# Shaping a minibinder for a Trichoplax TCTP domain-containing protein

Target, a TCTP domain-containing protein from Trichoplax: MIVFKDVFNDQEIFSDGIPYVLKDDLYYEIEGKMTSEVTDIPESAIGGNASAEVADETSEASSVSGINFVLANRLEKIDLTKKEFQSYIKVYMKKLLGYLEENSPDRVSVFKKGASAMVPKILNTFKDWDFYMGESKDSTCLLVLVNFREDGITPFGIVWKDGVNQEKY

Starting minibinder, 65 residues: PSDEIREMIEDLLEFIEYELGEDEFEELEEVLFDNVDDEDEIIELFEFALFDDDSSIADFIERLQ

Computed backbone of the complex, before any changes:
Amino acid sequence: MIVFKDVFNDQEIFSDGIPYVLKDDLYYEIEGKMTSEVTDIPESAIGGNASAEVADETSEASSVSGINFVLANRLEKIDLTKKEFQSYIKVYMKKLLGYLEENSPDRVSVFKKGASAMVPKILNTFKDWDFYMGESKDSTCLLVLVNFREDGITPFGIVWKDGVNQEKY
Amino acid sequence: PSDEIREMIEDLLEFIEYELGEDEFEELEEVLFDNVDDEDEIIELFEFALFDDDSSIADFIERLQ
């Protein structure tokens, strides 16, 4: 089992328990699924769920739970305005660059060029992105960027490669 | 510039607005909208904005050359 931990606070962000790919030697893309499973125990919900017509796909929307990798890694959504994200990403990117210059200087060129291409794309589509913190709830460290595929129902997560360390367990 | 390029320029200007004086910002805004229609040039300016410390408007103007 491989666990990916935030380089700054050592918090688990995700693991190889859910499919992911490395793209452009720059970021991991976590392939998510909406959780559609609901506990169908009639005894606990005899007044509400006994009808069964109301139990279609609506139950997962009310709890903000529903993305498997968010639940599995105990990620917590944070609401950011575009200006707040801009302030965050400036600080985080410089912090990560400084970390790479000290610890992985061969990564600096790929990271700088890659981030400079990707950040504008995120800003251009800002309203489509959600942001998630690791379990420590430290919003100054890595945020998982979450969006949906063109089908509008398949979620995915973005994690900067250089923002996490792999640990084998 | 296309609508996409125009929006990227607006994002860049918003990204750096706190680092500039009012006159410098207006000069940069005019230069960008008049001269930039290439995504790659905007990306280079974002690299400057993300990773260079305390950059002045002069550095951004020079990058347009």

The site is helical and spans two stretches of the target, K82 to L97 and F111 to N124. It mixes nonpolar residues, such as I89, M93, V119, P120 and L123, with several lysines. The binder meets it with helix 1, helix 3 and the loop after helix 3.

All structures and binding outcomes here are computed estimates, and none has been measured. Each step alters the incumbent, the best design so far, and is compared with it. Changed residues always belong to the binder.

## Contacts across both helices

Step 1 makes Y18F and D53N. Y18 hydrogen-bonds to target K83, while D53 only grazes target K94. With these changes applied, predicted binding is about the same, and the starting design stays the incumbent. F18 rests against K83, and N53 finds no lasting partner. The tyrosine's hydrogen bond appears dispensable.

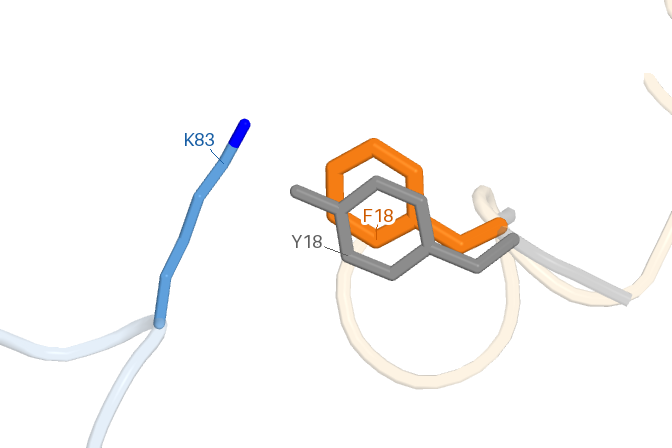
Y18F beside target K83, with the old side chain in gray, the new one in orange and target residues in blue. Here and below, any dashes link polar atoms that lie close in one sampled model; the text counts only contacts that most of the models share.

Step 2 makes D11G, I43Q, E47D and L50Q. D11 pairs with target K82 and touches L123; I43 lies on target S116 and A117, E47 on S116, and L50 on M93 and V119. The model suggests that these changes leave affinity far lower than before, and they are dropped. The variant cannot be placed reliably on the target. Making two nonpolar contacts polar while putting glycine in a helix is a plausible cause, though the effects cannot be separated.

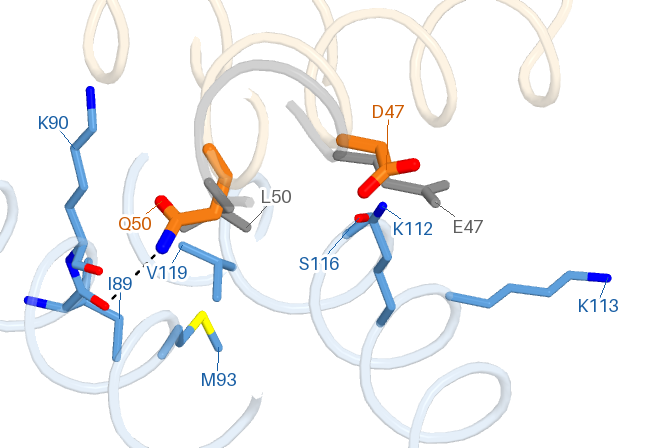
L50Q and E47D near target M93, K112, S116 and V119.

Step 3 makes D11Y and E47A, again replacing the salt bridge to target K82 and the side chain on target S116. Under this pair, the interface is predicted to become much weaker, so the incumbent stands. Y11 touches target K82, L123 and N124 and hydrogen-bonds to N124, while A47 has a backbone hydrogen bond to S116. Binder F46 gains contact with S116, but Y18 loses its bond to K83. The contacts do not readily explain so large a drop.

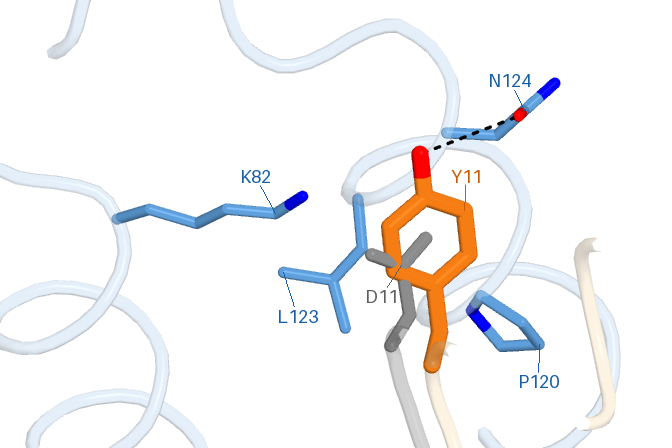
D11Y among target K82, P120, L123 and N124.

## Helix 1 and its surroundings

Step 4 makes E7R, D11I, E14D and D52E. E7 brushes target N124, D11 contacts K82 and L123, E14 lies against Q86, and D52 has a backbone hydrogen bond to K94. Given these changes, the binder is predicted to bind the target better, and this variant becomes the incumbent.

R7 hydrogen-bonds to target N124, and I11 settles against P120, L123 and N124. D14 forms a salt bridge and a backbone hydrogen bond with K83, plus a hydrogen bond to Q86. E52 keeps the K94 bond, binder M8 reaches P120, and Y18 loses its bond to K83. The set seems to match the surface better, with a hydrocarbon beside proline and leucine and an acid paired with lysine, but no single change can claim the gain.

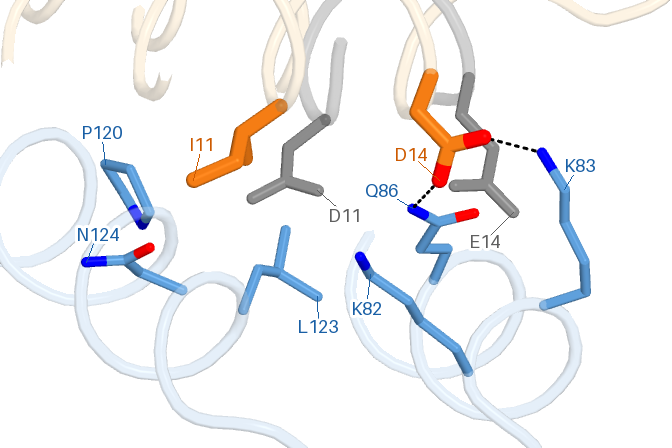
D11I and E14D with target K82, K83, Q86, P120, L123 and N124.

Step 5 makes F46M and E52H. F46 covers target P120 and L123, and E52 has the backbone bond to K94. One would expect this variant to bind about as tightly as the incumbent, which stays. M46 touches target S116, V119 and P120, H52 only skims K94, and binder Y18 now leans on K83. Flexible, nonpolar methionine seems able to stand in for the ring.

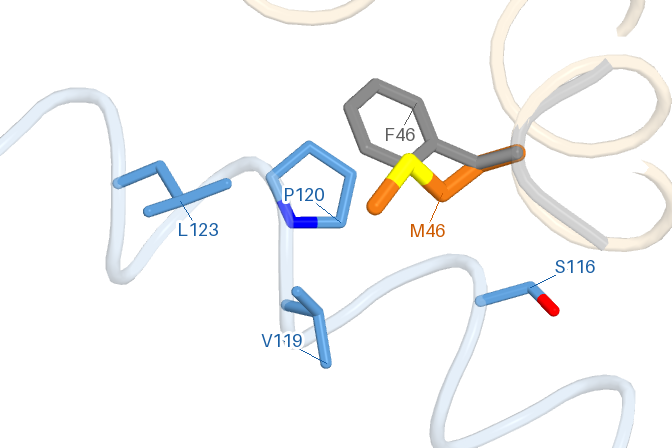
F46M against target S116, V119, P120 and L123.

Step 6 makes D14W, Y18D, L50S and E52W. D14 bonds to target K83 and Q86, Y18 grazes K90, L50 sits on M93 and V119, and E52 bonds to K94. With these applied, computed binding is much reduced, and the set is discarded.

W14 spreads over target K82, K83, Q86 and L123, while D18 takes over the salt bridge to K83. S50 hardly reaches M93 or K94, W52 only brushes K94, and binder F15 loses I89. Losing nonpolar cover at position 50 would fit both this step and step 2, although tryptophan's bulk may also matter.

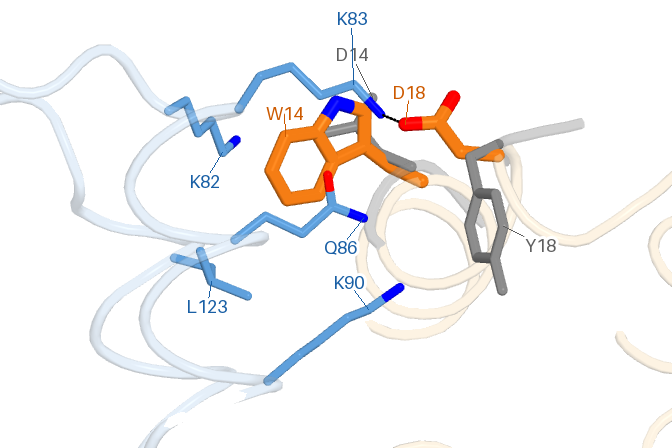
D14W and Y18D near target K82, K83, Q86 and K90.

Step 7 makes M8F and Y18D. M8 touches target P120, and Y18 has only a glancing contact with K90. The model suggests that the pair leaves affinity higher than before, and both changes join the incumbent. F8 lies against target P120 and N124, while D18 just reaches K83. An aromatic face suits a proline ring, and an acid suits the lysine-rich surroundings, so either change may contribute.

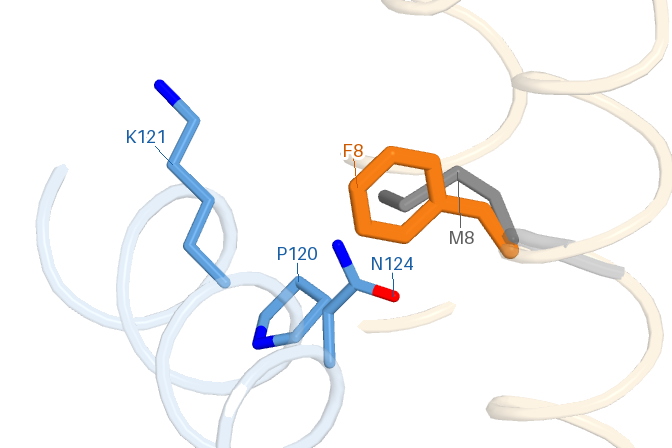
M8F beside target P120, K121 and N124.

Step 8 makes D14H and D53Q. D14 has its salt bridge to target K83 and hydrogen bonds to K83 and Q86; D53 is barely in reach of K94. Under these changes, the predicted interface is neither stronger nor weaker, and the incumbent is kept. H14 has backbone hydrogen bonds to both residues, and Q53 stays marginal. Binder D18 now pairs with K83, perhaps compensating for the lost acid.

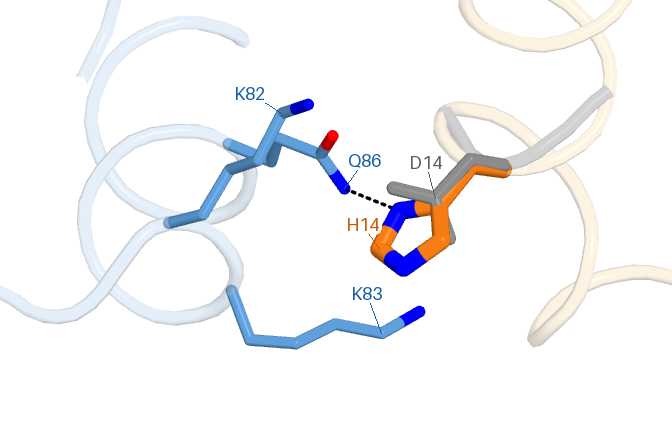
D14H beside target K82, K83 and Q86.

Step 9 makes F8Y, I11A, F15L and E47Q. F8 touches target P120 and N124, and I11 touches L123 and N124. F15 lies among Q86, I89, K90 and L123, while E47 pairs with K112 and has a backbone bond to S116. Given these changes, the binder is predicted to bind worse, so none is kept.

Y8 retains only target P120, A11 scarcely meets N124, and L15 loses I89 and L123. Q47 still touches K112 but cannot form the salt bridge, and binder L50 slips off M93. Thinner packing and the lost charge pair probably share the cost.

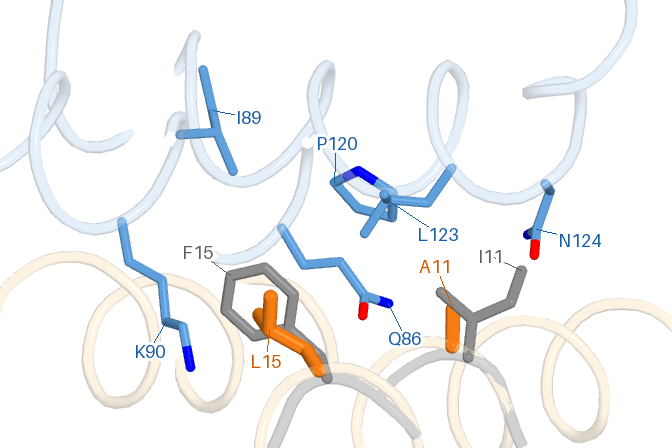
F15L and I11A facing target Q86, I89, K90, P120, L123 and N124.

Step 10 makes L12F and I16V, where neither old residue has a stable contact with the target. One would expect this variant to bind more tightly than the incumbent, and it takes over. F12 and V16 also stay clear of the target, but binder D18 gains a salt bridge to K83. Repacking within the binder may position helix 1 better, though the contacts cannot establish this.

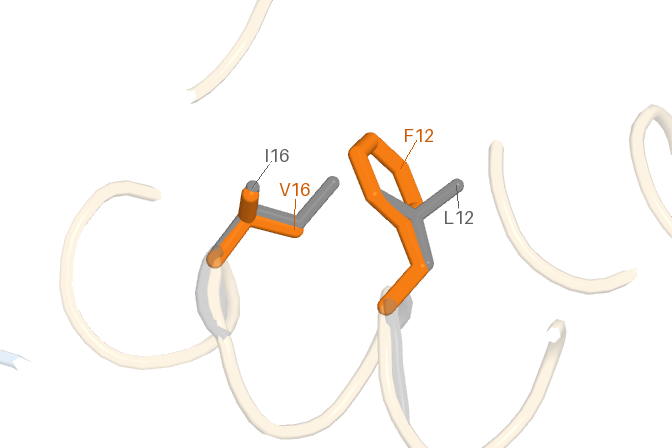
I16V and L12F, with no target residue close enough to be drawn.

## Around binder positions 15, 46 and 51

Step 11 makes R7L, F15G, D18E and F51L. R7 hydrogen-bonds to target N124, F15 fills its place among Q86, I89, K90 and L123, and D18 pairs with K83. F51 lies against target M93, L97, F111 and K112. With these changes applied, modelled binding is greatly reduced, and the incumbent remains.

L7 touches target N124 without the hydrogen bond, G15 only grazes Q86, and L51 loses F111. E18 keeps the K83 salt bridge, but binder D14 loses its bonds to K83 and F8 leaves N124. Removing both rings likely leaves nonpolar surface poorly covered, and glycine may loosen the helix.

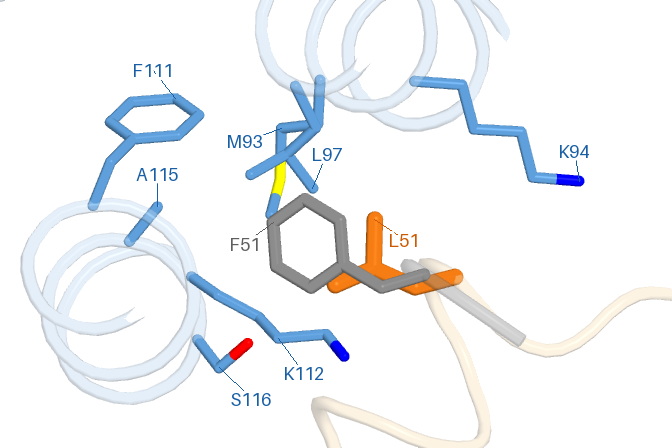
F51L near target M93, L97, F111 and K112.

Step 12 makes F15Y and F46M. Besides its packing, F15 has a backbone hydrogen bond to target K90, and F46 now rests on S116 and P120. The model suggests that the pair leaves affinity far lower than before, and it is set aside. Both new residues keep the same packing partners, but Y15 lacks the K90 bond. Since F46M appeared tolerated in step 5, albeit in an earlier design, suspicion falls on F15Y, whose hydroxyl may be costly to bury.

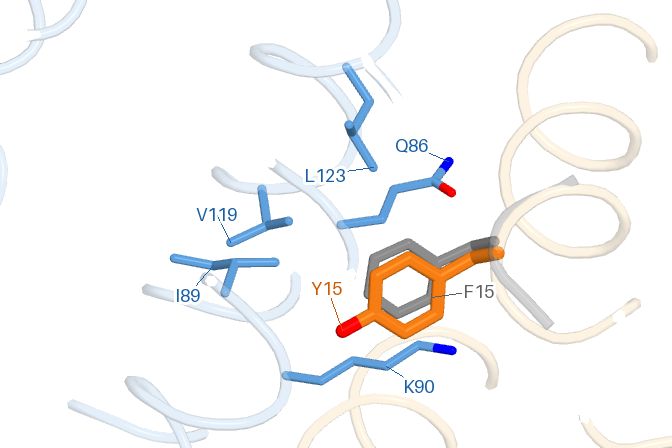
F15Y among target Q86, I89, K90, V119 and L123.

Step 13 makes E19D and L20F. E19 forms a salt bridge with target K90, while L20, in a loop, has no regular partner on the target. Under these changes, the interface is predicted to stay about as strong, and the incumbent is unchanged. D19 keeps the salt bridge and F20 stays out of contact. A flexible lysine can apparently meet an acid of either length.

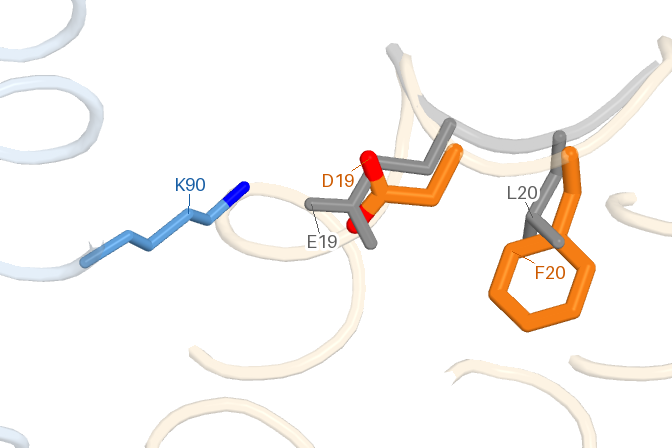
E19D and L20F, with target K90.

Step 14 makes D18I and F51I. D18 pairs with target K83, and F51 spans M93, L97, F111 and K112. Given this pair, the binder is expected to bind much worse, so the pair is dropped. I18 only skims target S87 and K90, and I51 loses M93 and F111. Binder E17 and E47 also lose their salt bridges to K83 and K112. Isoleucine seems too short to replace the ring, and the lost charge pairs may add to the cost.

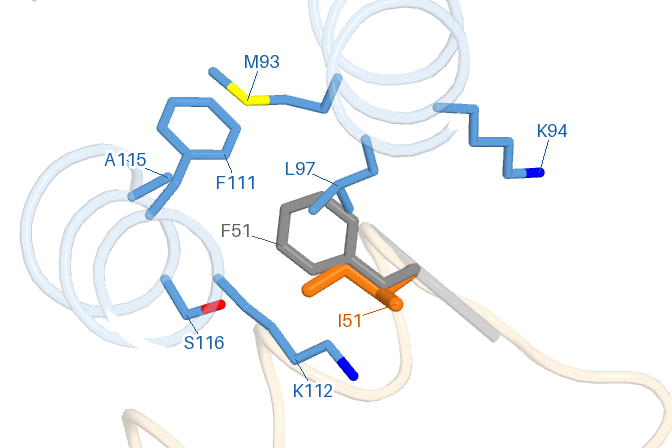
F51I near target M93, L97, F111 and K112.

Step 15 makes F15N and D18W, replacing the ring beside target I89 and L123 and an acid paired with K83. One would expect this variant to bind more weakly than the incumbent, which stays. N15 barely reaches target Q86 and L123, W18 makes no lasting contact, and binder E17 loses its K83 salt bridge. Small, polar asparagine is probably a poor cover for this patch.

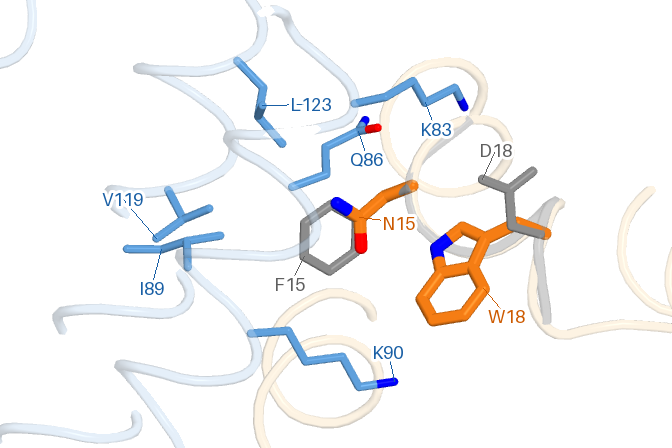
F15N and D18W near target K83, Q86, I89, K90 and L123.

Step 16 makes D18E and F51P, altering the same K83 partner and the ring on target M93, L97, F111 and K112. With these applied, predicted binding is sharply reduced, and neither is kept. No trustworthy bound arrangement emerges. E18 preserved its salt bridge in step 11, so proline is the likelier cause: it removes the aromatic surface and may distort the end of helix 3.

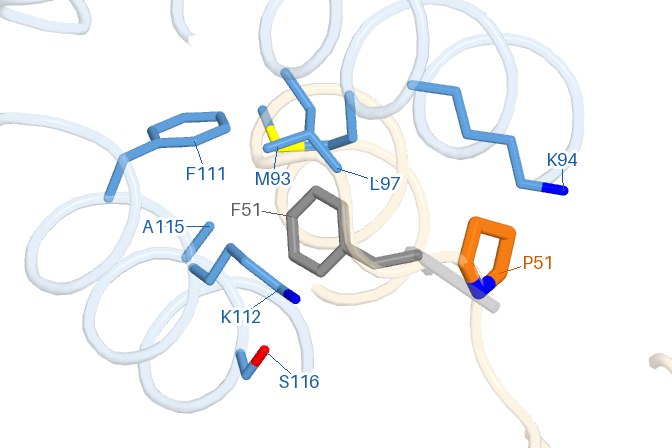
F51P overlaid on the incumbent's pose, near target M93, L97, F111 and K112.

Step 17 makes I43L and F46I. I43 touches target S116 and A117, and F46 touches S116 and P120. The model suggests that these changes leave affinity much lower than before, and the incumbent stands. L43 keeps only A117 and I46 only P120, although binder E47 now lies against S116. Helix 1 also shifts its contacts, with R7 and D14 losing hydrogen bonds to target N124 and K83. Shape seems to matter even among nonpolar residues.

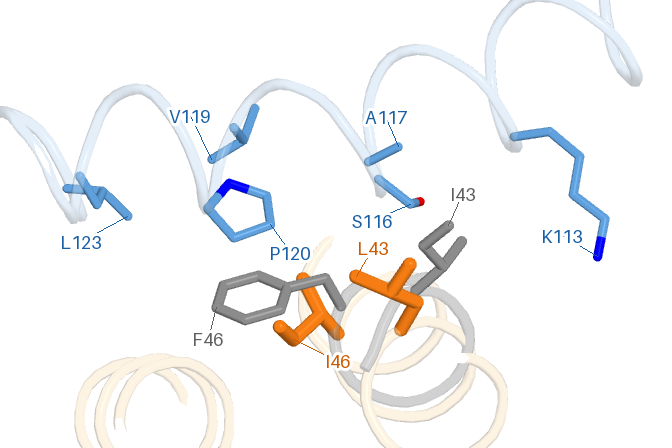
F46I and I43L against target S116, A117, V119 and P120.

## What the target wants from a binder

The best design is the step 10 variant, carrying E7R, M8F, D11I, L12F, E14D, I16V, Y18D and D52E. Its interface is modelled with confidence, and it is predicted to bind far better than the start.

Final sequence: PSDEIRRFIEIFLDFVEDELGEDEFEELEEVLFDNVDDEDEIIELFEFALFEDDSSIADFIERLQ

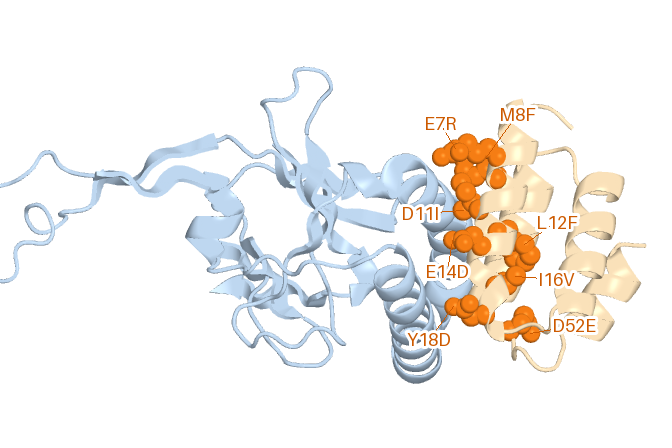
The final complex, with the target in pale blue, the binder in pale orange and side chains that differ from the start as orange spheres.

The predictions favor a nonpolar center built on binder F15, against target I89 and L123, and binder L50 and F51, against target M93, L97, F111 and V119. Binder F8, I11, I43 and F46 extend it across target S116 to N124, with methionine possibly acceptable at 46. Behind the interface, F12 and V16 are favored as a pair.

Around that center, the predictions favor acids facing the target's lysines: binder D14, E17 and D18 at K83, E19 at K90, E39 at K121 and E47 at K112. Binder R7 adds a hydrogen bond to target N124. Positions 14, 18, 19, 52 and 53 appear to allow some variation.

The predictions disfavor replacing F15 or F51, making position 50 polar, combining I43L with F46I, and putting glycine or proline in the contacting helices. Every such variant is predicted to bind more weakly, though each carries several changes, so the warnings for single positions remain inferences.